The surface covered by this antibody Fv lies on an addiction module antidote protein from Gammaproteobacteria. It spans a loop near the N-terminus and the helices that follow, mixing hydrophobic side chains with many acidic ones.

Target sequence: MTDKLIPFDIVDYLDSEEAIAEYLSQVQAEGDPDELQRALIYVAKAREILRAKSERSSLDIKPAE

Starting Fv: VH: QVQLVQSGAEVKKPGASVKVSCKASGYSFRFVYINWMRQAPGQGLEWMGWIAPVAREAKYADKFQGRVTFTLDTSISTAYMELSRLRSDDTAVYYCARSDILGGGPLHYWGQGTLVTVSS VL: DVVMTQSPLSLPVTLGQPASISCRSSQSLLHSDGKNYLHWYLQKPGQSPQLLIYKASRRASGVPDRFSGSGSGTDFTLKISRVEAEDVGVYYCMQSLQEPYTFGQGTKLEIK

This is the structural model for those sequences.
């Protein structure tokens, strides 16, 4: 086992900008700069996933012939 | 402001179950751990486990595995702890406390405690 | 389980004098992220515990600067530079590196 302090992948739950804002609000309230830095890495990953899903949805939407 | 408000004192007989509530207000309920501790009269603190609302995942200290269950009602931002097959040595004040979702964090905010008395 | 051992268990102190509480763990509390997962709480008479120090040396919001924490690995110390009447209560160390989270036995601080 790795020395993970979180038993689940937080990125799985950052599935909207609303969720990201809520998560960051909680982390910022703690005031630990190292934890904030780590949280921003998770948010960047989550935003990449959201961007990829948006591009895929856009490519999947085609006019009927 | 962050508040954790627990349900009132309970008196139970051996063999019964008790369910203690912990209602959160003044903050998000999703990205936290809700921890449960107890303190027997005149004794120290004992950690019972946590529940993470975002993942709906719970962890129990081995001592309580099989007797304790943590549940949630997210619609009212409330966590519950149920302890079954009560014994007289389960008499204690039970606390809920919040820690951050990053894991290993301190218990920043505590409920006021719930006295559970188990007597014949 | 990580065993947490506090000393002393009873600490009578003259008002205005310094106080020191030791907490020792049976295993290192230093995580690979460079932080010690050791926290200190004060339970004043008739109250819930309240956080004083987290991750060995960081003061929680609102905690006076006469409280300080130090140590790493297995040996930790909470110091009060000048004890005041409001500092009376039971002090607990707690580790959160490994489940189950475990507390020390408590140190009862009282004014003599």
């Amino acid at each position: 086992m790795t020395d993970k302090l979180i038993p689940f992948d937080i990125v799985d739950y950052l599935d909207s900008e609303e969720a990201i804002a809520e998560y960051l609000s909680q982390v910022q309230a703690e005031g630990d700069p190292d934890e904030l830095q780590r949280a921003l890495i998770y948010v960047a990953k989550a935003r990449e996933i959201l961007r990829a899903k948006s591009e895929r949805s856009s490519l999947d939407i085609k006019p009927a012939e | 402001q962050v508040q954790l408000v627990q349900s009132g004192a309970e008196v139970k007989k051996p063999g019964a179950s008790v369910k203690v509530s912990c209602k959160a207000s003044g903050y998000s309920f999703r990205f936290v751990y809700i921890n449960w501790m107890r303190q027997a009269p005149g004794q120290g603190l004992e950690w019972m486990g946590w529940i993470a609302p975002v993942a709906r995942e719970a962890k129990y200290a081995d001592k309580f595995q099989g007797r304790v269950t943590f549940t949630l009602d997210t619609s009212i931002s409330t966590a519950y702890m149920e302890l079954s097959r009560l014994r007289s040595d389960d008499t204690a004040v039970y606390y809920c406390a919040r820690s951050d979702i990053l894991g290993g964090g301190p218990l920043h905010y505590w409920g006021q405690g719930t006295l559970v008395t188990v007597s014949s | 389980d990580v065993v947490m051992t506090q000393s002393p268990l009873s600490l009578p102190v003259t008002l205005g004098q310094p106080a020191s509480i030791s907490c020792r763990s049976s295993q290192s509390l230093l995580h690979s992220d460079g932080k010690n997962y050791l926290h200190w709480y004060l339970q004043k008479p008739g109250q819930s515990p309240q956080l004083l120090i987290y991750k060995a040396s960081r003061r929680a919001s609102g905690v006076p600067d006469r409280f300080s924490g130090s140590g790493s690995g297995t040996d930790f110390t909470l110091k009060i530079s000048r004890v005041e009447a409001e500092d009376v209560g039971v002090y607990y160390c707690m580790q959160s590196l490994q489940e189950p989270y475990t507390f020390g036995q408590g140190t009862k601080l009282e004014i003599k």

All structures and outcomes here come from computation, and none was measured in an experiment. Numbering is sequential along each chain. Binder residues are marked VH or VL, and unmarked residues belong to the target. Each design is made from, and compared with, the best so far, called the incumbent.

Problem: What does VH V54R, in CDR-H2, do to the starting Fv?

Solution: It is expected to hurt, so the starting Fv remains the incumbent. VH Val54 rests against Phe8 and Tyr13. A long, charged side chain may suit this aromatic patch poorly, but the variant cannot be placed reliably enough to tell.

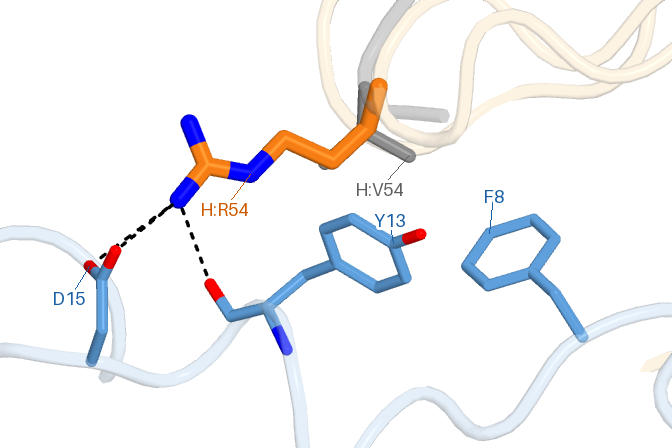
VH V54R near Phe8, Tyr13 and Asp15, with the old side chain gray, the new one orange and target residues blue. Here and below, any dashes link polar atoms that lie close in one sampled model; the discussion ignores those that don't recur across predictions.

Problem: How does VH R30L + VH G103V + VL L97W fare?

Solution: This design is expected to hurt and is dropped. VH Leu30 gives up the arginine's salt bridges to Glu18 and Glu22, a plausible cost. VH Val103 meets Leu5, VL Trp97 finds no lasting partner, and VL His31 loses its hydrogen bond to the Asp3 backbone. No single substitution can be blamed.

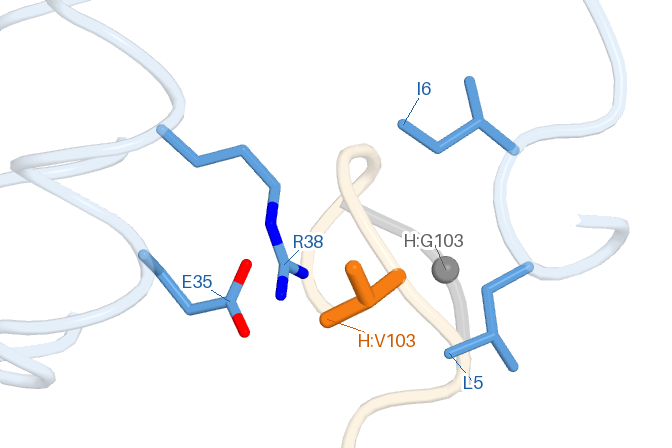
VH G103V with Leu5, Ile6, Glu35 and Arg38.

Problem: What follows from VH R30V + VH D100E + VL K55R?

Solution: Little change is expected, and the incumbent stays. The VH Arg30 salt bridges vanish again, and VH Glu100 sits among the like charges of Glu30, Asp32 and Glu35. VL Arg55 keeps a bridge to Asp32 and trades Glu35 for Asp34. New contacts from VH Leu102 to Arg38 and Ala39 may offset the losses.

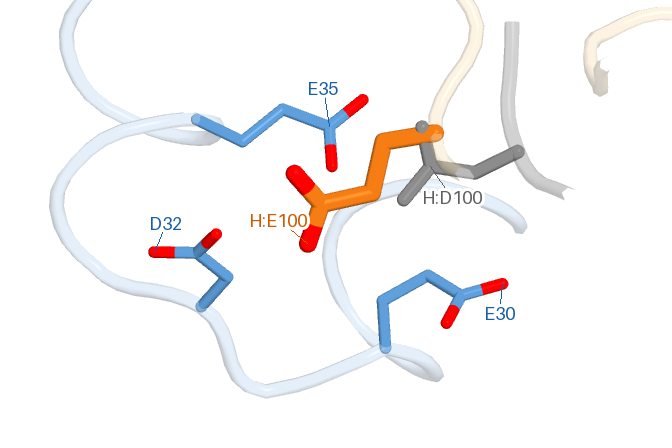
VH D100E with Glu30, Asp32 and Glu35.

Problem: What is the effect of VH V32N + VH L102T?

Solution: The pair is expected to help and becomes the incumbent. In CDR-H1, VH Val32 only grazes Gln26, whereas asparagine lies against it and forms a hydrogen bond, amide suiting amide. In CDR-H3, the smaller VH Thr102 keeps Glu35 but lets go of Tyr23 and Val27. The new bond may explain the gain, though neither substitution is tested alone.

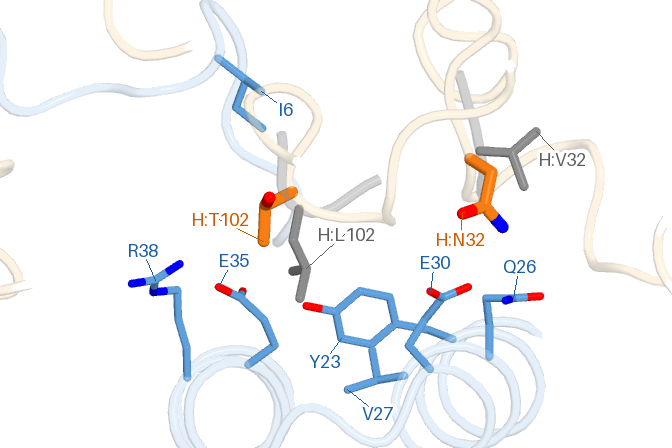
VH V32N + VH L102T with Tyr23, Gln26, Val27 and Glu35.

Problem: How does this incumbent respond to VH G103N?

Solution: The expected effect is neutral, so glycine stays. The asparagine hydrogen-bonds to Asp32 and touches Glu35, where glycine only skims Ile6. However, VH Ile101 loses Tyr23 and VL Lys35 no longer rests on Asp34, so gains and losses may cancel.

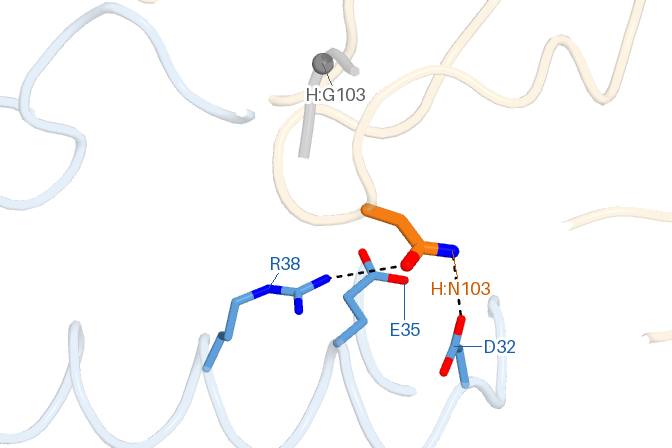
VH G103N near Asp32, Glu35 and Arg38, with the old binder laid onto the new pose.

Problem: What comes of VH F31N + VH W50Y + VL L30I?

Solution: They are expected to hurt badly and are discarded. In the incumbent, VH Phe31 nestles among Ile10, Leu14, Ala19, Glu22 and Tyr23, VH Trp50 covers Pro7, and VL Leu30 brushes Met1. The variant has no dependable pose. A small polar amide probably cannot replace the phenyl ring in its largely hydrophobic pocket, though the other substitutions may contribute.

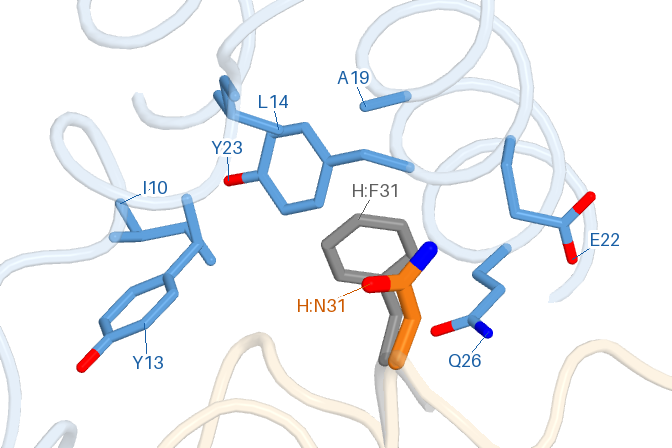
VH F31N with Ile10, Leu14, Ala19, Glu22 and Tyr23.

Problem: What does VL H31L do in CDR-L1?

Solution: It is expected to make little difference and is not kept. Leucine still lies against Asp3 and Leu5 but cannot hydrogen-bond to the Asp3 backbone, which suggests that this bond is dispensable while the packing remains.

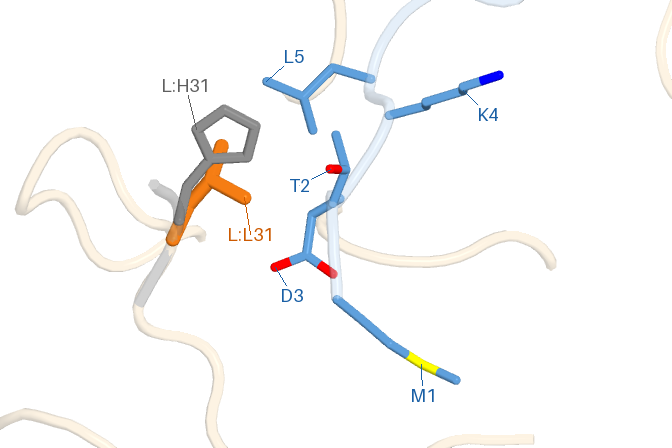
VL H31L beside the target's Met1 through Leu5.

Problem: Where does VH S28G + VH F31R + VL Y37R lead?

Solution: This set is expected to hurt greatly, and the incumbent stands. It removes the VH Ser28 hydroxyl that bonds to Glu22, the VH Phe31 ring, and the VL Tyr37 ring that covers Leu5. Placing charges at hydrophobic contacts is a likely cost, but the new complex is too uncertain to interpret.

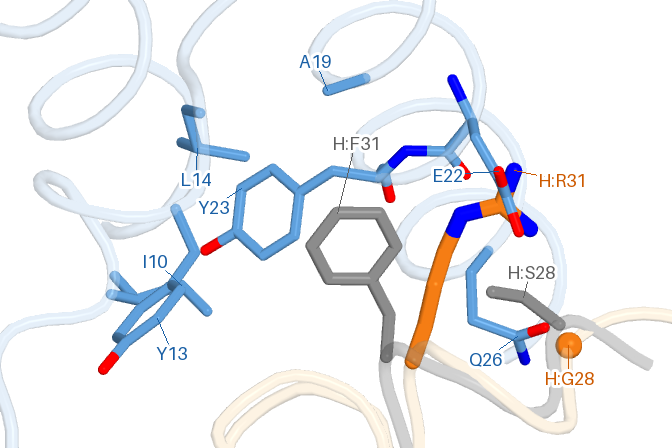
VH S28G + VH F31R near Ile10, Leu14, Glu22, Tyr23 and Gln26, with the variant laid onto the earlier pose.

Problem: How does VH Y33R + VH A55D + VL R58S compare?

Solution: It is expected to hurt and is set aside. VH Arg33 loses the tyrosine's hold on Ile6 and Phe8, and VH Asp55 keeps Tyr13 but not Phe8. VL Ser58 forfeits salt bridges to Asp32 and Asp34. Other contacts with Pro7, Phe8 and Tyr23 also go, so both lost packing and lost charge pairing may matter.

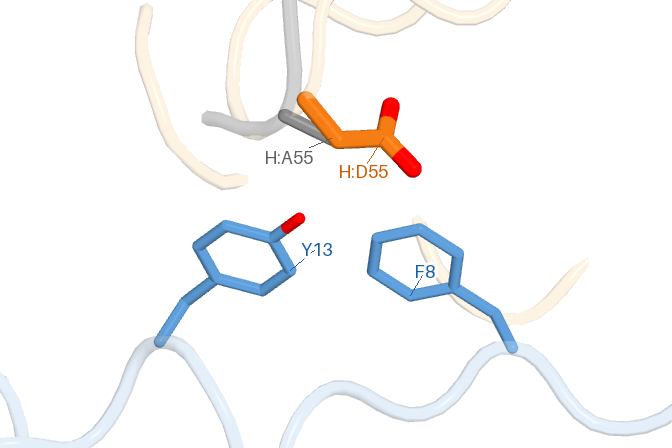
VH A55D with Phe8 and Tyr13.

Problem: What about VH Y33F + VH V54I + VH D100T?

Solution: Together they are expected to help, giving a new incumbent. VH Phe33 keeps Ile6 and Phe8, and VH Ile54 keeps Phe8 and Tyr13, each with a more hydrophobic side chain. VH Thr100 settles against Glu30 without the aspartate's negative charge. Better hydrophobic matching and less repulsion are both plausible, but their shares cannot be separated.

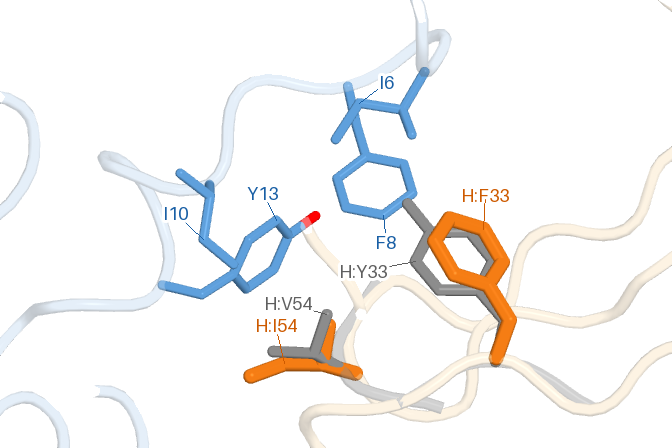
VH Y33F + VH V54I with Ile6, Phe8, Ile10 and Tyr13.

Problem: What results from VH S28R + VH F31Y + VL Y54F?

Solution: The design is expected to hurt severely and is rejected. VH Tyr31 hydrogen-bonds to Glu22 but leaves Ile10, Leu14 and Ala19, perhaps because the pocket disfavors a hydroxyl. VH Arg28 gains a salt bridge to Glu22 as VH Arg30 loses its own. In the framework, VL Phe54 retains the contact with Asp32. The shifted VH ring is the leading suspect, though it is not tested alone.

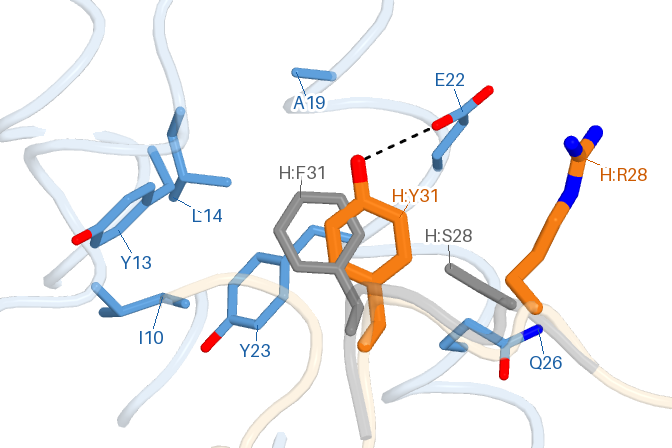
VH S28R + VH F31Y with Ile10, Leu14, Ala19, Glu22, Tyr23 and Gln26.

Problem: Does VH I101V change the outlook?

Solution: No appreciable change is expected, and isoleucine stays. Valine reaches the same Phe8, Ile10 and Tyr23, so the extra carbon appears unnecessary at this CDR-H3 position.

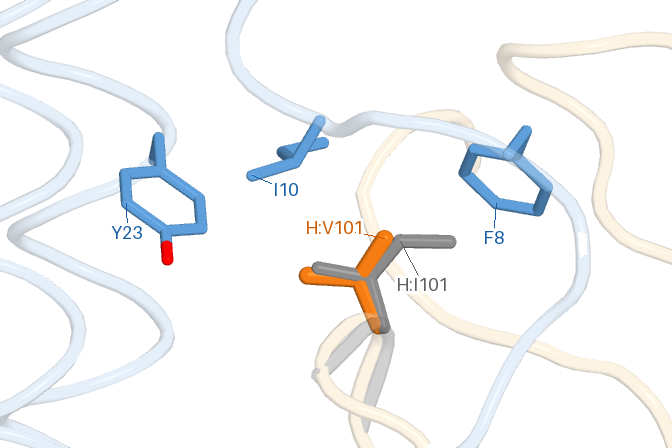
VH I101V with Phe8, Ile10 and Tyr23.

Problem: What happens with VH S28E?

Solution: It is expected to hurt, so serine is retained. The backbone bond to Gln26 survives, but the hydrogen bond to Glu22 gives way to neighboring negative charges, and VH Arg30 no longer packs against Glu22. Repulsion is the likely cause.

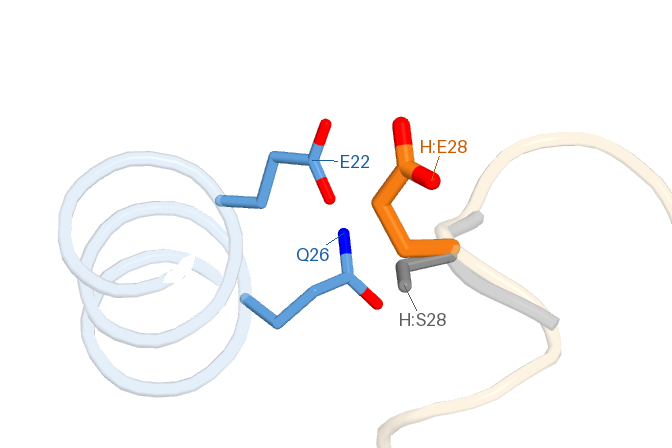
VH S28E with Glu22 and Gln26.

Problem: How does VH R98Y + VH G103L + VL S96N turn out?

Solution: The combination is expected to hurt and is not carried forward. VH Leu103 gains Leu5, Ile6 and Arg38, while VL Asn96 scarcely reaches Leu5. Glu30 loses its salt bridge with VH Arg98 and its hydrogen bond with VH His108, although it now bonds to VH Thr100. The polar losses may outweigh the added packing.

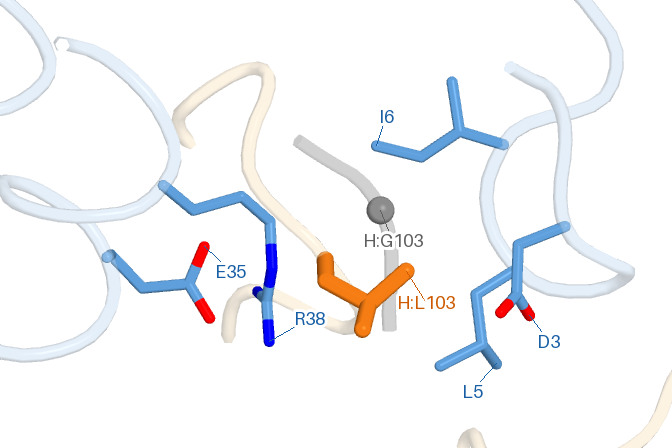
VH G103L with Leu5, Ile6, Glu35 and Arg38.

Problem: What is the outcome of VH F33V?

Solution: It is expected neither to help nor to hurt, and phenylalanine stays. Valine leaves Phe8 and only grazes Ile6, but VH Trp50 now covers Ile6, which may compensate.

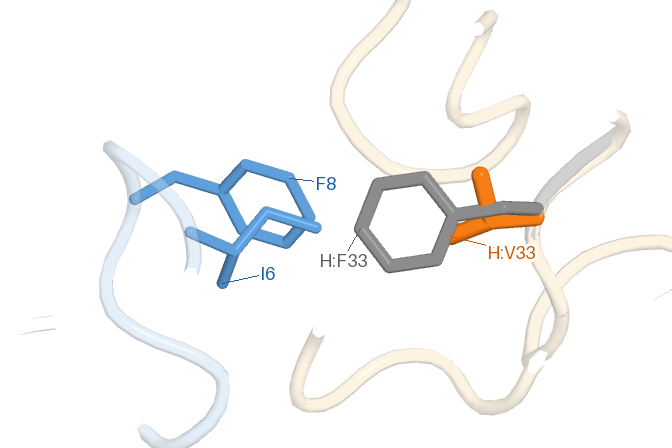
VH F33V with Ile6 and Phe8.

Problem: What does VH A52V do in CDR-H2?

Solution: This substitution is expected to help and joins the incumbent. Like alanine, valine lies against Phe8, and its extra methyl groups may fit the ring more snugly. Changes elsewhere are mixed: VL Lys35 gains a salt bridge to Asp32, VL Asp33 nears the like-charged Glu35, and VH Thr102 loses its hydrogen bond to Glu35.

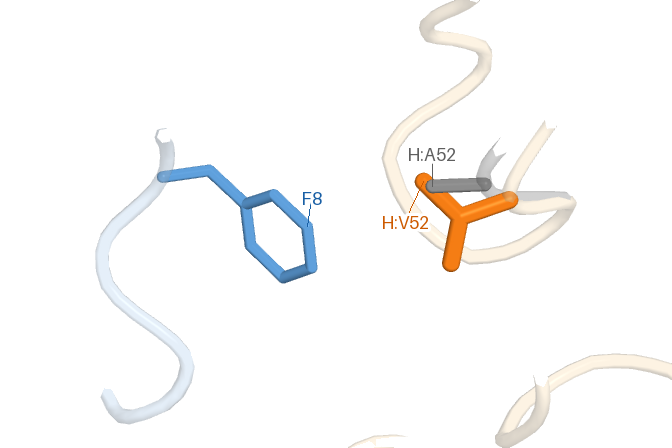
VH A52V with Phe8.

Problem: How does VH G103N fare on the present incumbent?

Solution: Here it is expected to hurt, and glycine is kept. The asparagine now touches Pro7 and bonds to the Phe8 backbone, while VH Phe33 loses Ile6 and VL His31 loses its bond to the Asp3 backbone. With VL contacts also gained at Lys4 and Leu5, the contacts do not clearly explain the result. The earlier neutral outcome suggests that context matters.

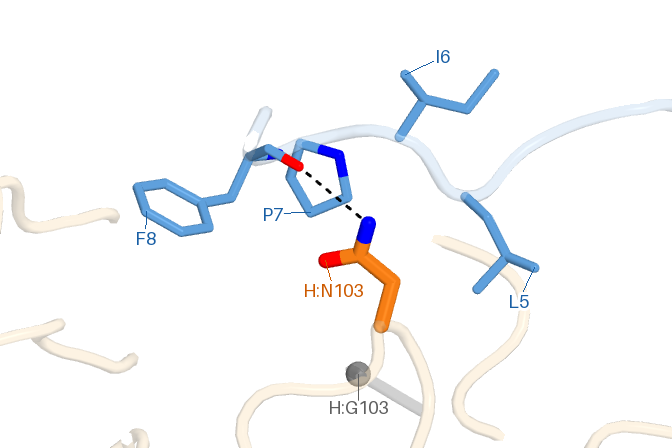
VH G103N with Leu5, Ile6, Pro7 and Phe8.

Problem: What does VH N32Y + VH A55G bring?

Solution: The pair is expected to hurt, leaving the incumbent in place. VH Tyr32 hydrogen-bonds to Glu30 instead of Gln26, and neighboring VH Phe31 loses Ile10 and Leu14. VH Gly55 gives up Phe8 and most of its contact with Tyr13. Either loss of hydrophobic packing could be responsible, despite new contacts from CDR-H2.

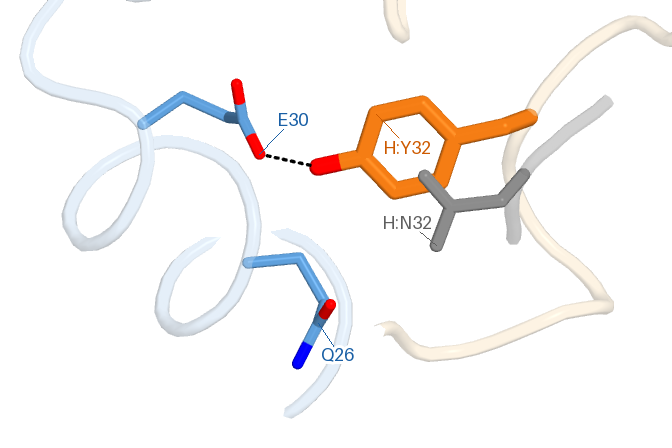
VH N32Y with Gln26 and Glu30.

The best design overall carries V32N + Y33F + A52V + V54I + D100T + L102T, all in VH. It is predicted to bind far better than the starting Fv, and its interface is modelled with confidence.

Final Fv: VH: QVQLVQSGAEVKKPGASVKVSCKASGYSFRFNFINWMRQAPGQGLEWMGWIVPIAREAKYADKFQGRVTFTLDTSISTAYMELSRLRSDDTAVYYCARSTITGGGPLHYWGQGTLVTVSS VL: DVVMTQSPLSLPVTLGQPASISCRSSQSLLHSDGKNYLHWYLQKPGQSPQLLIYKASRRASGVPDRFSGSGSGTDFTLKISRVEAEDVGVYYCMQSLQEPYTFGQGTKLEIK

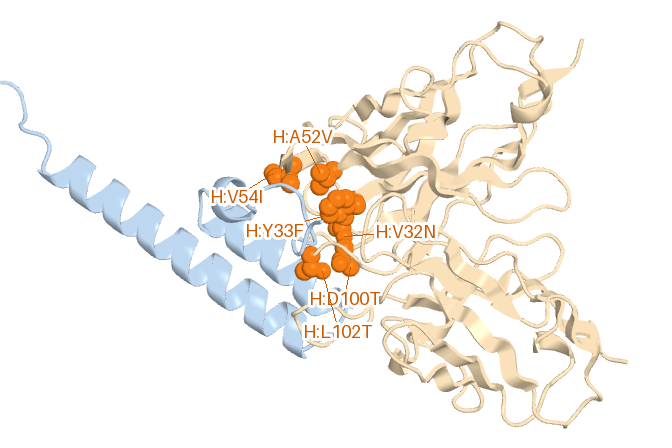
The whole final complex, with the target pale blue, the binder pale orange and side chains that differ from the start as orange spheres.

Against this target, the predictions favor a hydrophobic center. Keep VH Phe31 among Ile10, Leu14, Ala19 and Tyr23: every design replacing it, even with tyrosine, fares far worse, although each carries other substitutions too. Around Phe8 and Tyr13, they favor nonpolar side chains such as VH Val52, VH Ile54 and VH Ala55, with VH A52V the only gain shown in isolation. VH position 33 accepts phenylalanine or valine, and VH position 101 isoleucine or valine.

At the polar rim, the predictions favor VH Ser28 by Glu22, VH Asn32 by Gln26, and threonines at VH positions 100 and 102. Basic residues meet the target's acids in the best design, including VH Arg30, VH Arg98, VL Lys35, VL Lys55 and VL Arg58. The predictions argue against an acid beside Glu22, charged side chains on the aromatic patch, and enlarging VH Gly103, which adds contacts without improving any design that includes the change.